A histidine, flanked by leucines, isoleucines and several acidic side chains, marks the helical site on this target, a DUF1090 domain-containing protein from Pseudomonas. The binder is a nanobody of 122 residues. All structures and changes in binding described here are computed, not measured.

Target sequence: MGGYANAQQGDTCEEQRAAIMNKIEHASAEGNTHKQSGLETALSYVNRYCSDRVSDKHEDRISRAESEVELRSNQLDAAIETDSPVLIKKYHAKLELALRKLEIAHGSTGQ

Starting nanobody: QVQLQESGGGLVQAGGSLRLSCAASGNISRIILEGWYRQAPGKERELVAGIYNERYIDYADSVKGRFTISRDNAKNTVYLQMNSLKPEDTAVYYCAVHGRPSPSSPSFVVYWGQGTQVTVSS

Computed backbone of the complex, before any changes:
Amino acid sequence: MGGYANAQQGDTCEEQRAAIMNKIEHASAEGNTHKQSGLETALSYVNRYCSDRVSDKHEDRISRAESEVELRSNQLDAAIETDSPVLIKKYHAKLELALRKLEIAHGSTGQ
Amino acid sequence: QVQLQESGGGLVQAGGSLRLSCAASGNISRIILEGWYRQAPGKERELVAGIYNERYIDYADSVKGRFTISRDNAKNTVYLQMNSLKPEDTAVYYCAVHGRPSPSSPSFVVYWGQGTQVTVSS
Repeated sequence: MGGYANAQQGDTCEEQRAAIMNKIEHASAEGNTHKQSGLETALSYVNRYCSDRVSDKHEDRISRAESEVELRSNQLDAAIETDSPVLIKKYHAKLELALRKLEIAHGSTGQ
Repeated sequence: QVQLQESGGGLVQAGGSLRLSCAASGNISRIILEGWYRQAPGKERELVAGIYNERYIDYADSVKGRFTISRDNAKNTVYLQMNSLKPEDTAVYYCAVHGRPSPSSPSFVVYWGQGTQVTVSS
């Protein structure tokens, strides 16, 4: 498998991920947390599919860290949109940790 | 490529104030975190003030109530107003912007400024 071969459709993994992320951004901007949650699940599925192909383990670690950052960023957006101080504190902390994990994933692989 | 240009550092007496600016040479869409880090000699770099998802602001405990981060979207510039400065605030201050993936940029990117020295004399 080339590093960007799609899982099923002819689109690369990066293209499929970008398309879903764009839809998540739209749903988050409208405050539609149910649609956002469904799209986040779809993104997780695409990431798993792309991780299971014959790509380097290096790409798997970075891809998983990127997926977590996207998830936590979207959760923070949803918490802000609903004006929930408890959820904002929770997902701010989780996003901060996810960003640190992504930095480590890039550094450990010589990105 | 986007570049970040920092300015506003310098030497100031304890109790004084400085305002740091970080101007971006282009638009960075889909920002996850933008803000200011500092690194003092012999210490690890620490996040001092950040704007998460262009909306949520948080500060390190050591600067709460003294530092204020803000953004001027028209000028593509992030500011750090530093009041009641203490000698322990002496450090090199860096601005950074973390951009998340988008249809035109499928990978995360981080942009860093060159750093600006802030020295607070007692």

Numbering runs sequentially along each chain and follows no antibody scheme. Mutated positions always belong to the binder, and the residues they contact belong to the target. Each variant is built on and compared with the working design, the best one up to that point.

## Variant 1: position 32

The first mutation is I to V at position 32, in CDR1, where the isoleucine rests against target L95 and L99. Predicted binding is enhanced, and the variant becomes the working design. Valine keeps L95 but releases L99. The contacts do not explain the gain, though the smaller side chain may fit more easily.

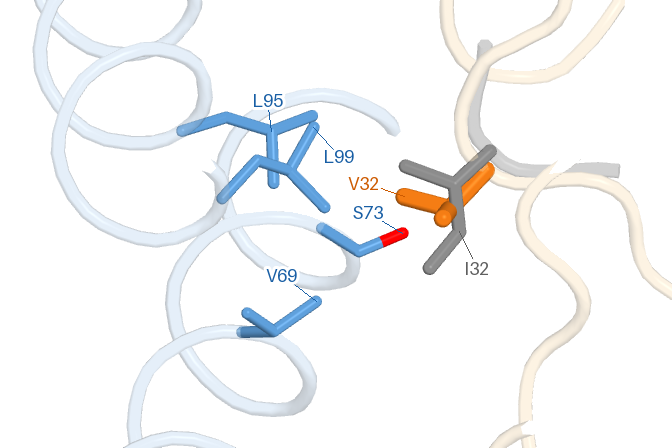
I to V at position 32 near target L95 and L99, with the old side chain gray, the new one orange and target residues blue. The close-ups each come from a single predicted structure, whose polar contacts are dashed; the text goes by what most predictions agree on, which may be fewer bonds.

## Variant 2: positions 32, 33, 53 and 108

This variant combines V to R at position 32, L to I at 33, N to L at 53 (CDR2) and F to M at 108 (CDR3). Binder V32 and L33 meet target L95 and L99 respectively, N53 hydrogen-bonds to S73 and D77, and F108 covers E66, V69, E70 and L102.

The model estimates that binding is greatly diminished. It finds no reliable docked arrangement, so new contacts cannot be assigned. A charge beside a leucine and the removal of hydrogen bonds are both plausible costs.

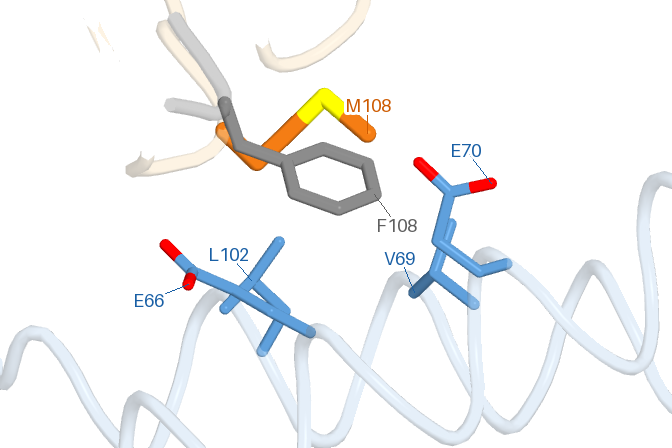
F to M at position 108 near target E66, V69, E70 and L102, with the variant laid onto the earlier pose.

## Variant 3: positions 56 and 98

The mutations are Y to N at position 56, in CDR2, and H to I at 98, in CDR3. The tyrosine lies against target I88 and H92, while the histidine only grazes L99.

The pair weakens predicted affinity. Binder N56 reaches I80 and hydrogen-bonds to H92, and I98 settles against L99. However, the I88 contact disappears, as do polar links to target E70, the S73 backbone and N74. These losses may outweigh the additions.

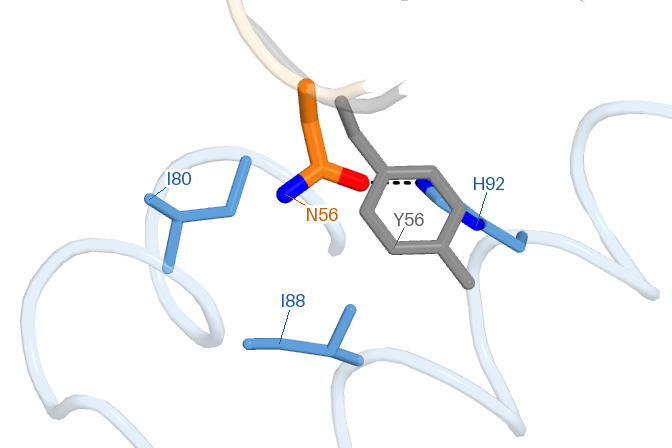
Y to N at position 56, with target I80, I88 and H92.

## Variant 4: position 33

The single mutation is L to V at position 33, where the CDR1 leucine contacts target L99. Relative to the working design, the computed outcome is a loss.

Valine still touches L99, but the nanobody shifts. Binder Y52 leaves L95, and binder R100 loses its hydrogen bonds to S73 and N74. The shorter side chain may hold its contact at the expense of the other loops.

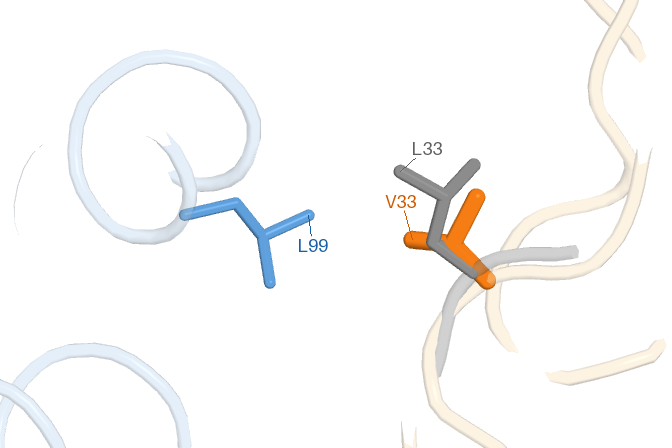
L to V at position 33, with target L99.

## Variant 5: positions 55 and 100

Here R to H at position 55, in CDR2, accompanies R to N at 100, in CDR3. Binder R55 leans on target I80, and binder R100 forms a salt bridge with E70 and hydrogen bonds with S73 and N74.

With both introduced, the predicted verdict is impairment. Binder H55 scarcely reaches I80, N100 has no stable partner, and the pose moves. Both replacements probably lack the reach of arginine.

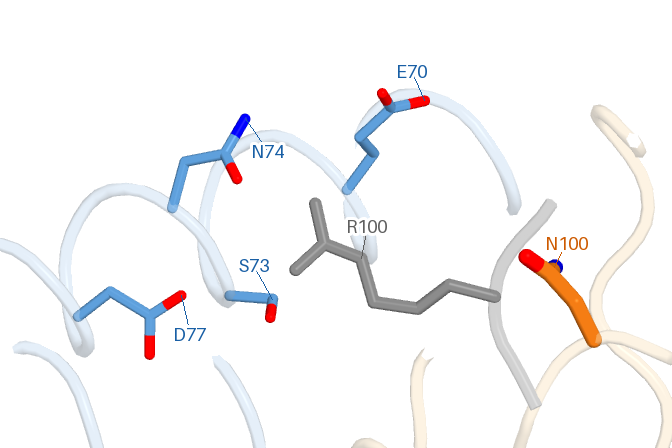
R to N at position 100, with target E70, S73, N74 and D77.

## Variant 6: positions 33, 54, 58 and 108

The mutations are L to Q at position 33, E to R at 54, D to F at 58 and F to Y at 108. Binder L33 contacts target L99, and F108 covers E66, V69, E70 and L102. In CDR2, E54 has no steady partner, while D58 touches H92 and sits near the like-charged E96.

This variant is expected to bind far more avidly, and it becomes the working design. In a shifted pose, binder Q33 hydrogen-bonds to H92 and E96, and F58 fits against L76, I88 and H92. Binder Y108 retains E66, V69 and L102, while R54 makes no lasting contact. Framework Y37 and L47 now engage E96, and binder Y52 bonds to the S73 backbone.

Replacing a repelling charge near E96 with nonpolar surface, while supplying hydrogen-bond donors, is a likely explanation. No single mutation can be credited.

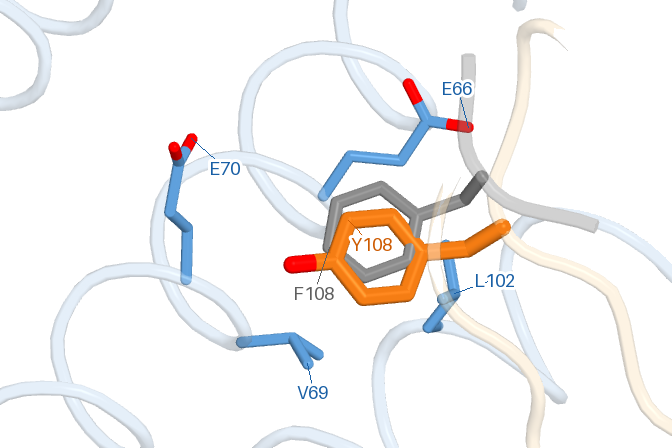
F to Y at position 108, with target E66, V69, E70 and L102.

## Variant 7: position 52

The mutation is Y to M at position 52, in CDR2. The tyrosine lies against target L76, D77, I80 and L95 and hydrogen-bonds to D77 and the S73 backbone.

Modelled binding is sharply diminished. Methionine contacts only L76 and H92, and binder F58 loses I88. A flexible, nonpolar chain apparently replaces neither the broad ring nor its hydroxyl.

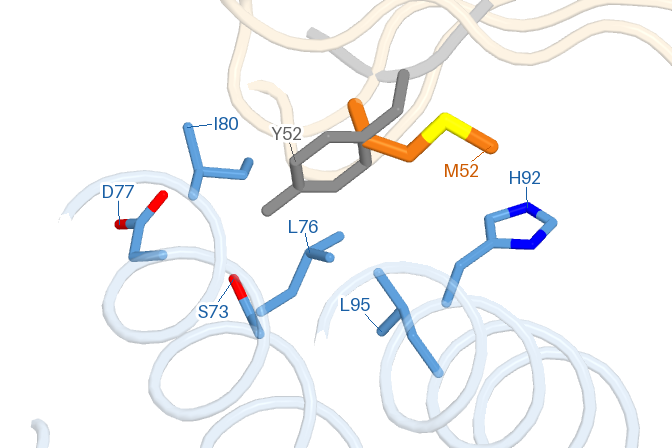
Y to M at position 52, with target S73, L76, D77, I80, H92 and L95.

## Variant 8: positions 58 and 100

This variant pairs F to V at position 58 with R to M at 100. Binder F58 contacts target L76, I88 and H92, whereas binder R100 now only brushes S73.

The model estimates a large drop in binding. Valine retains H92 alone, methionine finds E66 and V69, and the repositioned nanobody loses the salt bridge from framework R45 to target E103. Reduced nonpolar coverage at position 58 is a plausible cause, although it is not tested separately.

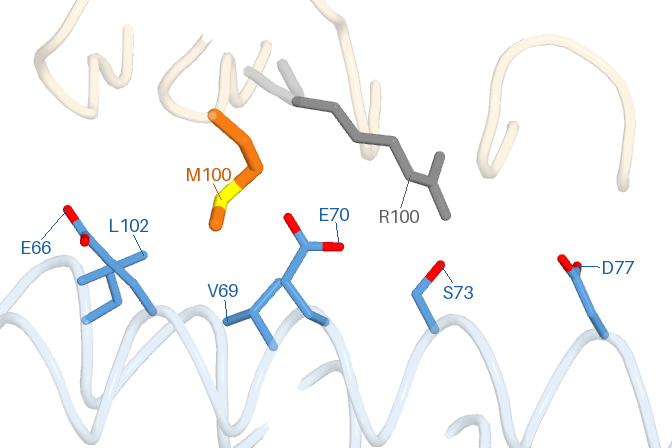
R to M at position 100, with target E66, V69, E70 and S73.

## Variant 9: positions 33, 52, 53 and 108

The mutations are Q to L at position 33, Y to F at 52, N to Q at 53 and Y to F at 108. Binder Q33 hydrogen-bonds to target H92 and E96, Y52 to S73 and D77, and N53 to D77. Binder Y108 covers E66, V69 and L102.

Together they greatly weaken predicted affinity. The pose changes, with binder L33 returning to L99 and F108 exchanging L102 for E70. Binder F52 contacts L76, H92 and L95 but forms no hydrogen bonds. Although Q53 bonds to S73 and D77, this seems insufficient, perhaps because E96 loses both Q33 and framework Y37 as partners.

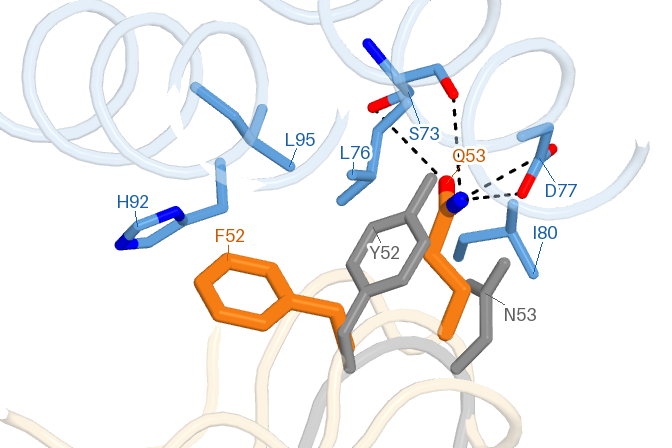
Y to F at position 52 and N to Q at 53, with target S73, L76, D77, H92 and L95.

## Variant 10: position 108

The mutation is Y to E at position 108, where the ring sits on target E66, V69 and L102. The computed outcome is a large loss against the working design.

Glutamate finds no stable contact, the nanobody moves, and binder N53 releases D77. The likely costs are the missing ring and repulsion from target E66 and E70.

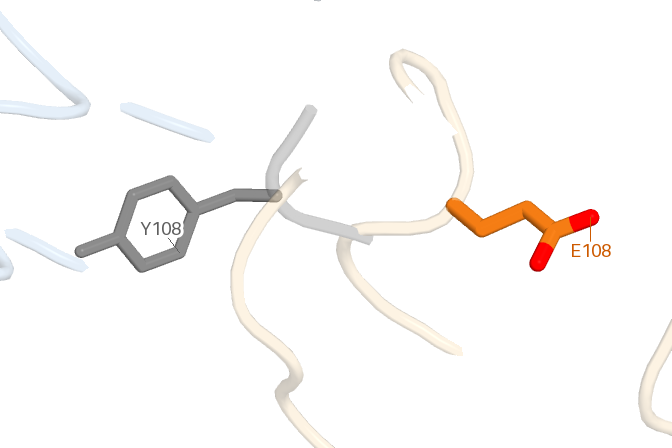
Y to E at position 108, with the old binder laid onto the new pose and no target residue close enough to draw.

## Variant 11: position 52

This variant carries Y to L at position 52, replacing the tyrosine that spans target S73, L76, D77, I80 and L95. The predicted verdict is severe impairment.

Like methionine, leucine reaches only L76 and H92. New salt bridges from binder R55 to E81 and binder R100 to D77 do not compensate. Hydrophobicity alone thus appears inadequate at this position.

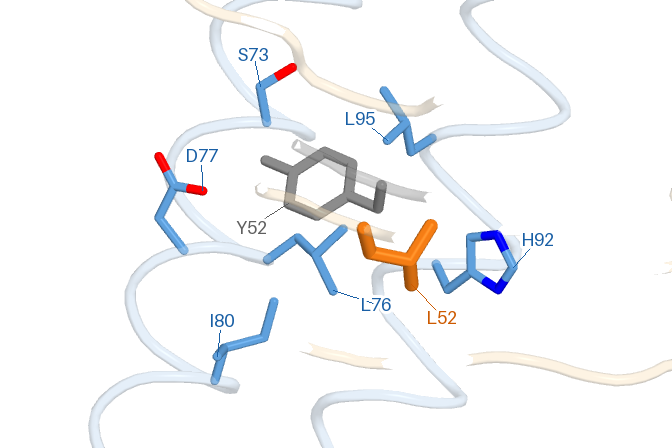
Y to L at position 52, with target S73, L76, D77, I80, H92 and L95.

## Variant 12: positions 32 and 107

The mutations are V to L at position 32 and S to G at 107, in CDR3. The valine contacts target L95, and the serine grazes E66.

The variant is predicted to bind more avidly, and it becomes the working design. Binder L32 lightly touches V69, S73, L95 and L99, and G107 stays at the edge of E66. The clearer changes lie elsewhere: binder Y52 adds a hydrogen bond to S73, and Y108 gains contact with E70 and a backbone hydrogen bond to E66. Glycine may let the loop settle, or leucine may adjust the fit.

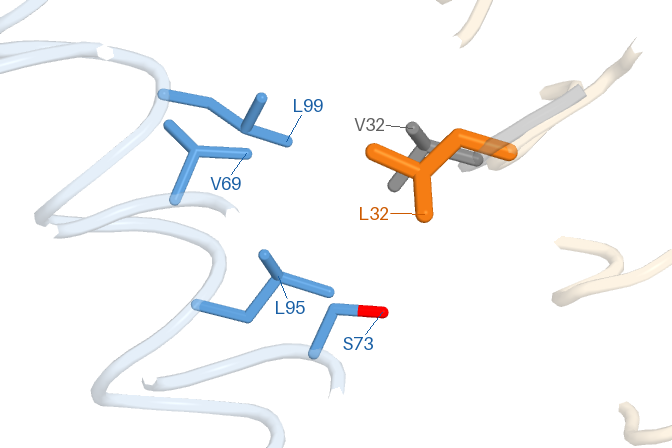
V to L at position 32, with target V69, S73, L95 and L99.

## Variant 13: positions 32, 52, 58 and 107

This variant combines L to I at position 32, Y to R at 52, F to T at 58 and G to K at 107. Binder L32 and G107 make only light contacts, whereas Y52 spans target S73, L76, D77, I80 and L95, and F58 covers L76, I88 and H92.

Predicted binding is strongly diminished. In an altered pose, binder R52 and K107 form salt bridges with D77 and E66 respectively, and I32 just reaches S73. However, R52 misses L95, T58 keeps only H92, and Q33 releases E96. Added charge pairs apparently cannot offset the removal of both rings.

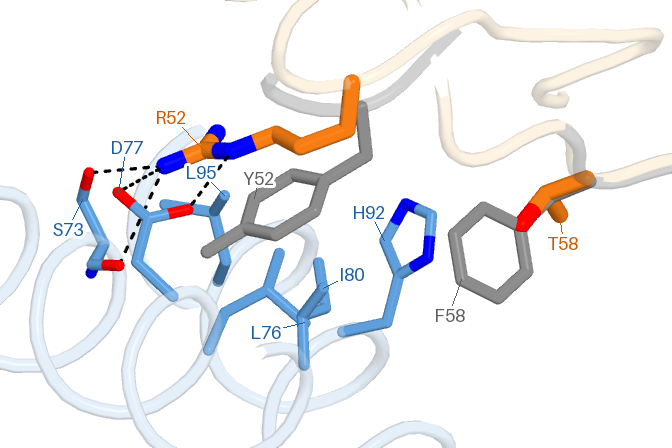
Y to R at position 52 and F to T at 58, with target L76, D77, I80 and H92 and the old binder laid onto the new pose.

## Variant 14: positions 52, 53, 56 and 100

The mutations are Y to F at position 52, N to R at 53, Y to L at 56 and R to Y at 100. Binder Y52 hydrogen-bonds to target S73 and D77, N53 to D77, and R100 to S73, while Y56 rests on I80.

The model estimates much weaker binding. Binder F52 keeps the ring contacts without the hydrogen bonds, R53 pairs with E70 and D77, L56 meets D77 and I80, and Y100 meets L99. The nanobody shifts, and its Q33 and Y37 both leave E96. That loss and the missing hydroxyl at position 52 may each contribute.

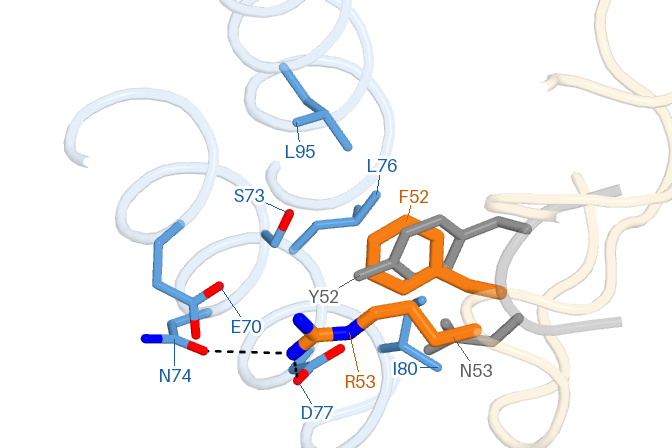
Y to F at position 52 and N to R at 53, with target E70, S73, L76, D77 and I80.

## Variant 15: position 107

The mutation is G to R at position 107, where glycine makes marginal contact with target E66. Predicted affinity is about unchanged, and the working design is retained.

Arginine forms salt bridges with E59 and E66, while binder Y52 loses a hydrogen bond to S73. These effects may cancel, or the salt bridges may be too exposed to water to add much.

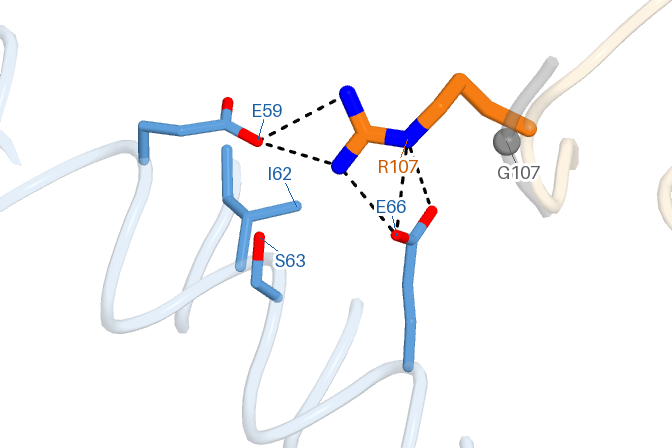
G to R at position 107, with target E59, I62, S63 and E66.

## Variant 16: position 108

The mutation is Y to R at position 108. The tyrosine covers target E66, V69, E70 and L102, and its backbone hydrogen-bonds to E66.

The computed outcome is a large loss. Arginine leaves this patch and bonds to target S108, and the displaced nanobody loses hydrogen bonds to S73 and D77. Since both charges fare poorly here, the patch probably needs the ring more than a complementary charge.

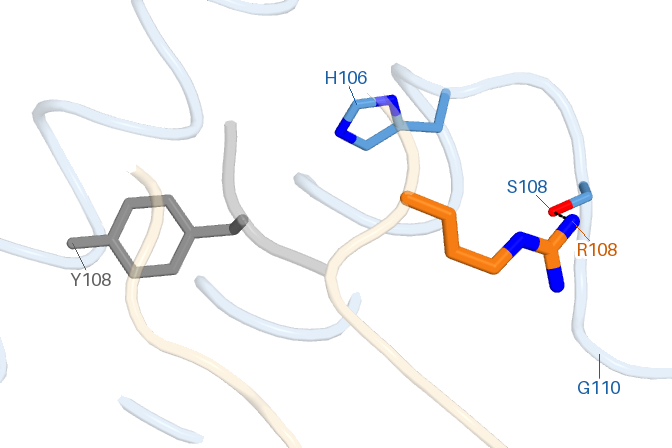
Y to R at position 108, with target H106, S108 and G110 and the old binder laid onto the new pose.

## The resulting design

Variant 12 is the best overall. It is predicted to bind far better than the starting nanobody, with a confidently modelled interface. It differs by I to L at position 32, L to Q at 33, E to R at 54, D to F at 58, S to G at 107 and F to Y at 108.

Final sequence: QVQLQESGGGLVQAGGSLRLSCAASGNISRILQEGWYRQAPGKERELVAGIYNRRYIFYADSVKGRFTISRDNAKNTVYLQMNSLKPEDTAVYYCAVHGRPSPSSPGYVVYWGQGTQVTVSS

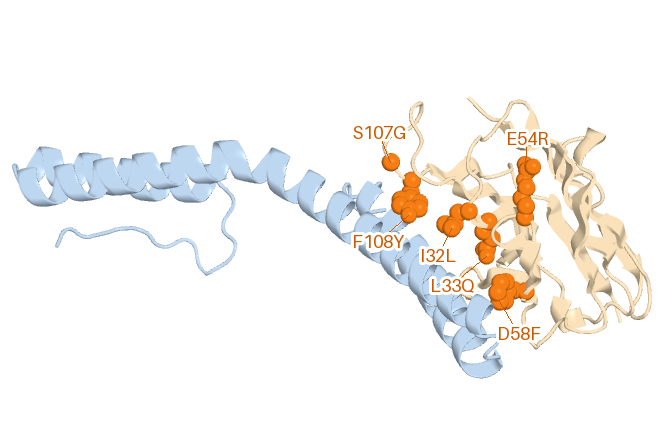
The final complex, with the target pale blue, the binder pale orange and the side chains that differ from the start as orange spheres.

## What the predictions favor

The predictions favor aromatic side chains on the target's nonpolar patches. The firmest evidence is for tyrosine at binder position 52, which covers L76, I80 and L95 while hydrogen-bonding to S73 and D77, and for a ring at 108, over E66, V69, E70 and L102. Phenylalanine at 58, against L76, I88 and H92, is supported only by combined mutations.

Around these rings, the favored design places polar partners: binder Q33 at H92 and E96, Y37 at E96, N53 at D77 and R100 at S73. Framework R45 and D61 form salt bridges with target E103 and K89. The better designs keep an aliphatic residue at position 32, while 107 accepts glycine or arginine.

The predictions disfavor methionine or leucine at position 52 and either charge at 108. They also suggest avoiding small or acidic residues at 58 and changes that leave target E96 without hydrogen bonds. Although the site is acidic, extra salt bridges do not make up for lost aromatic contact in these models.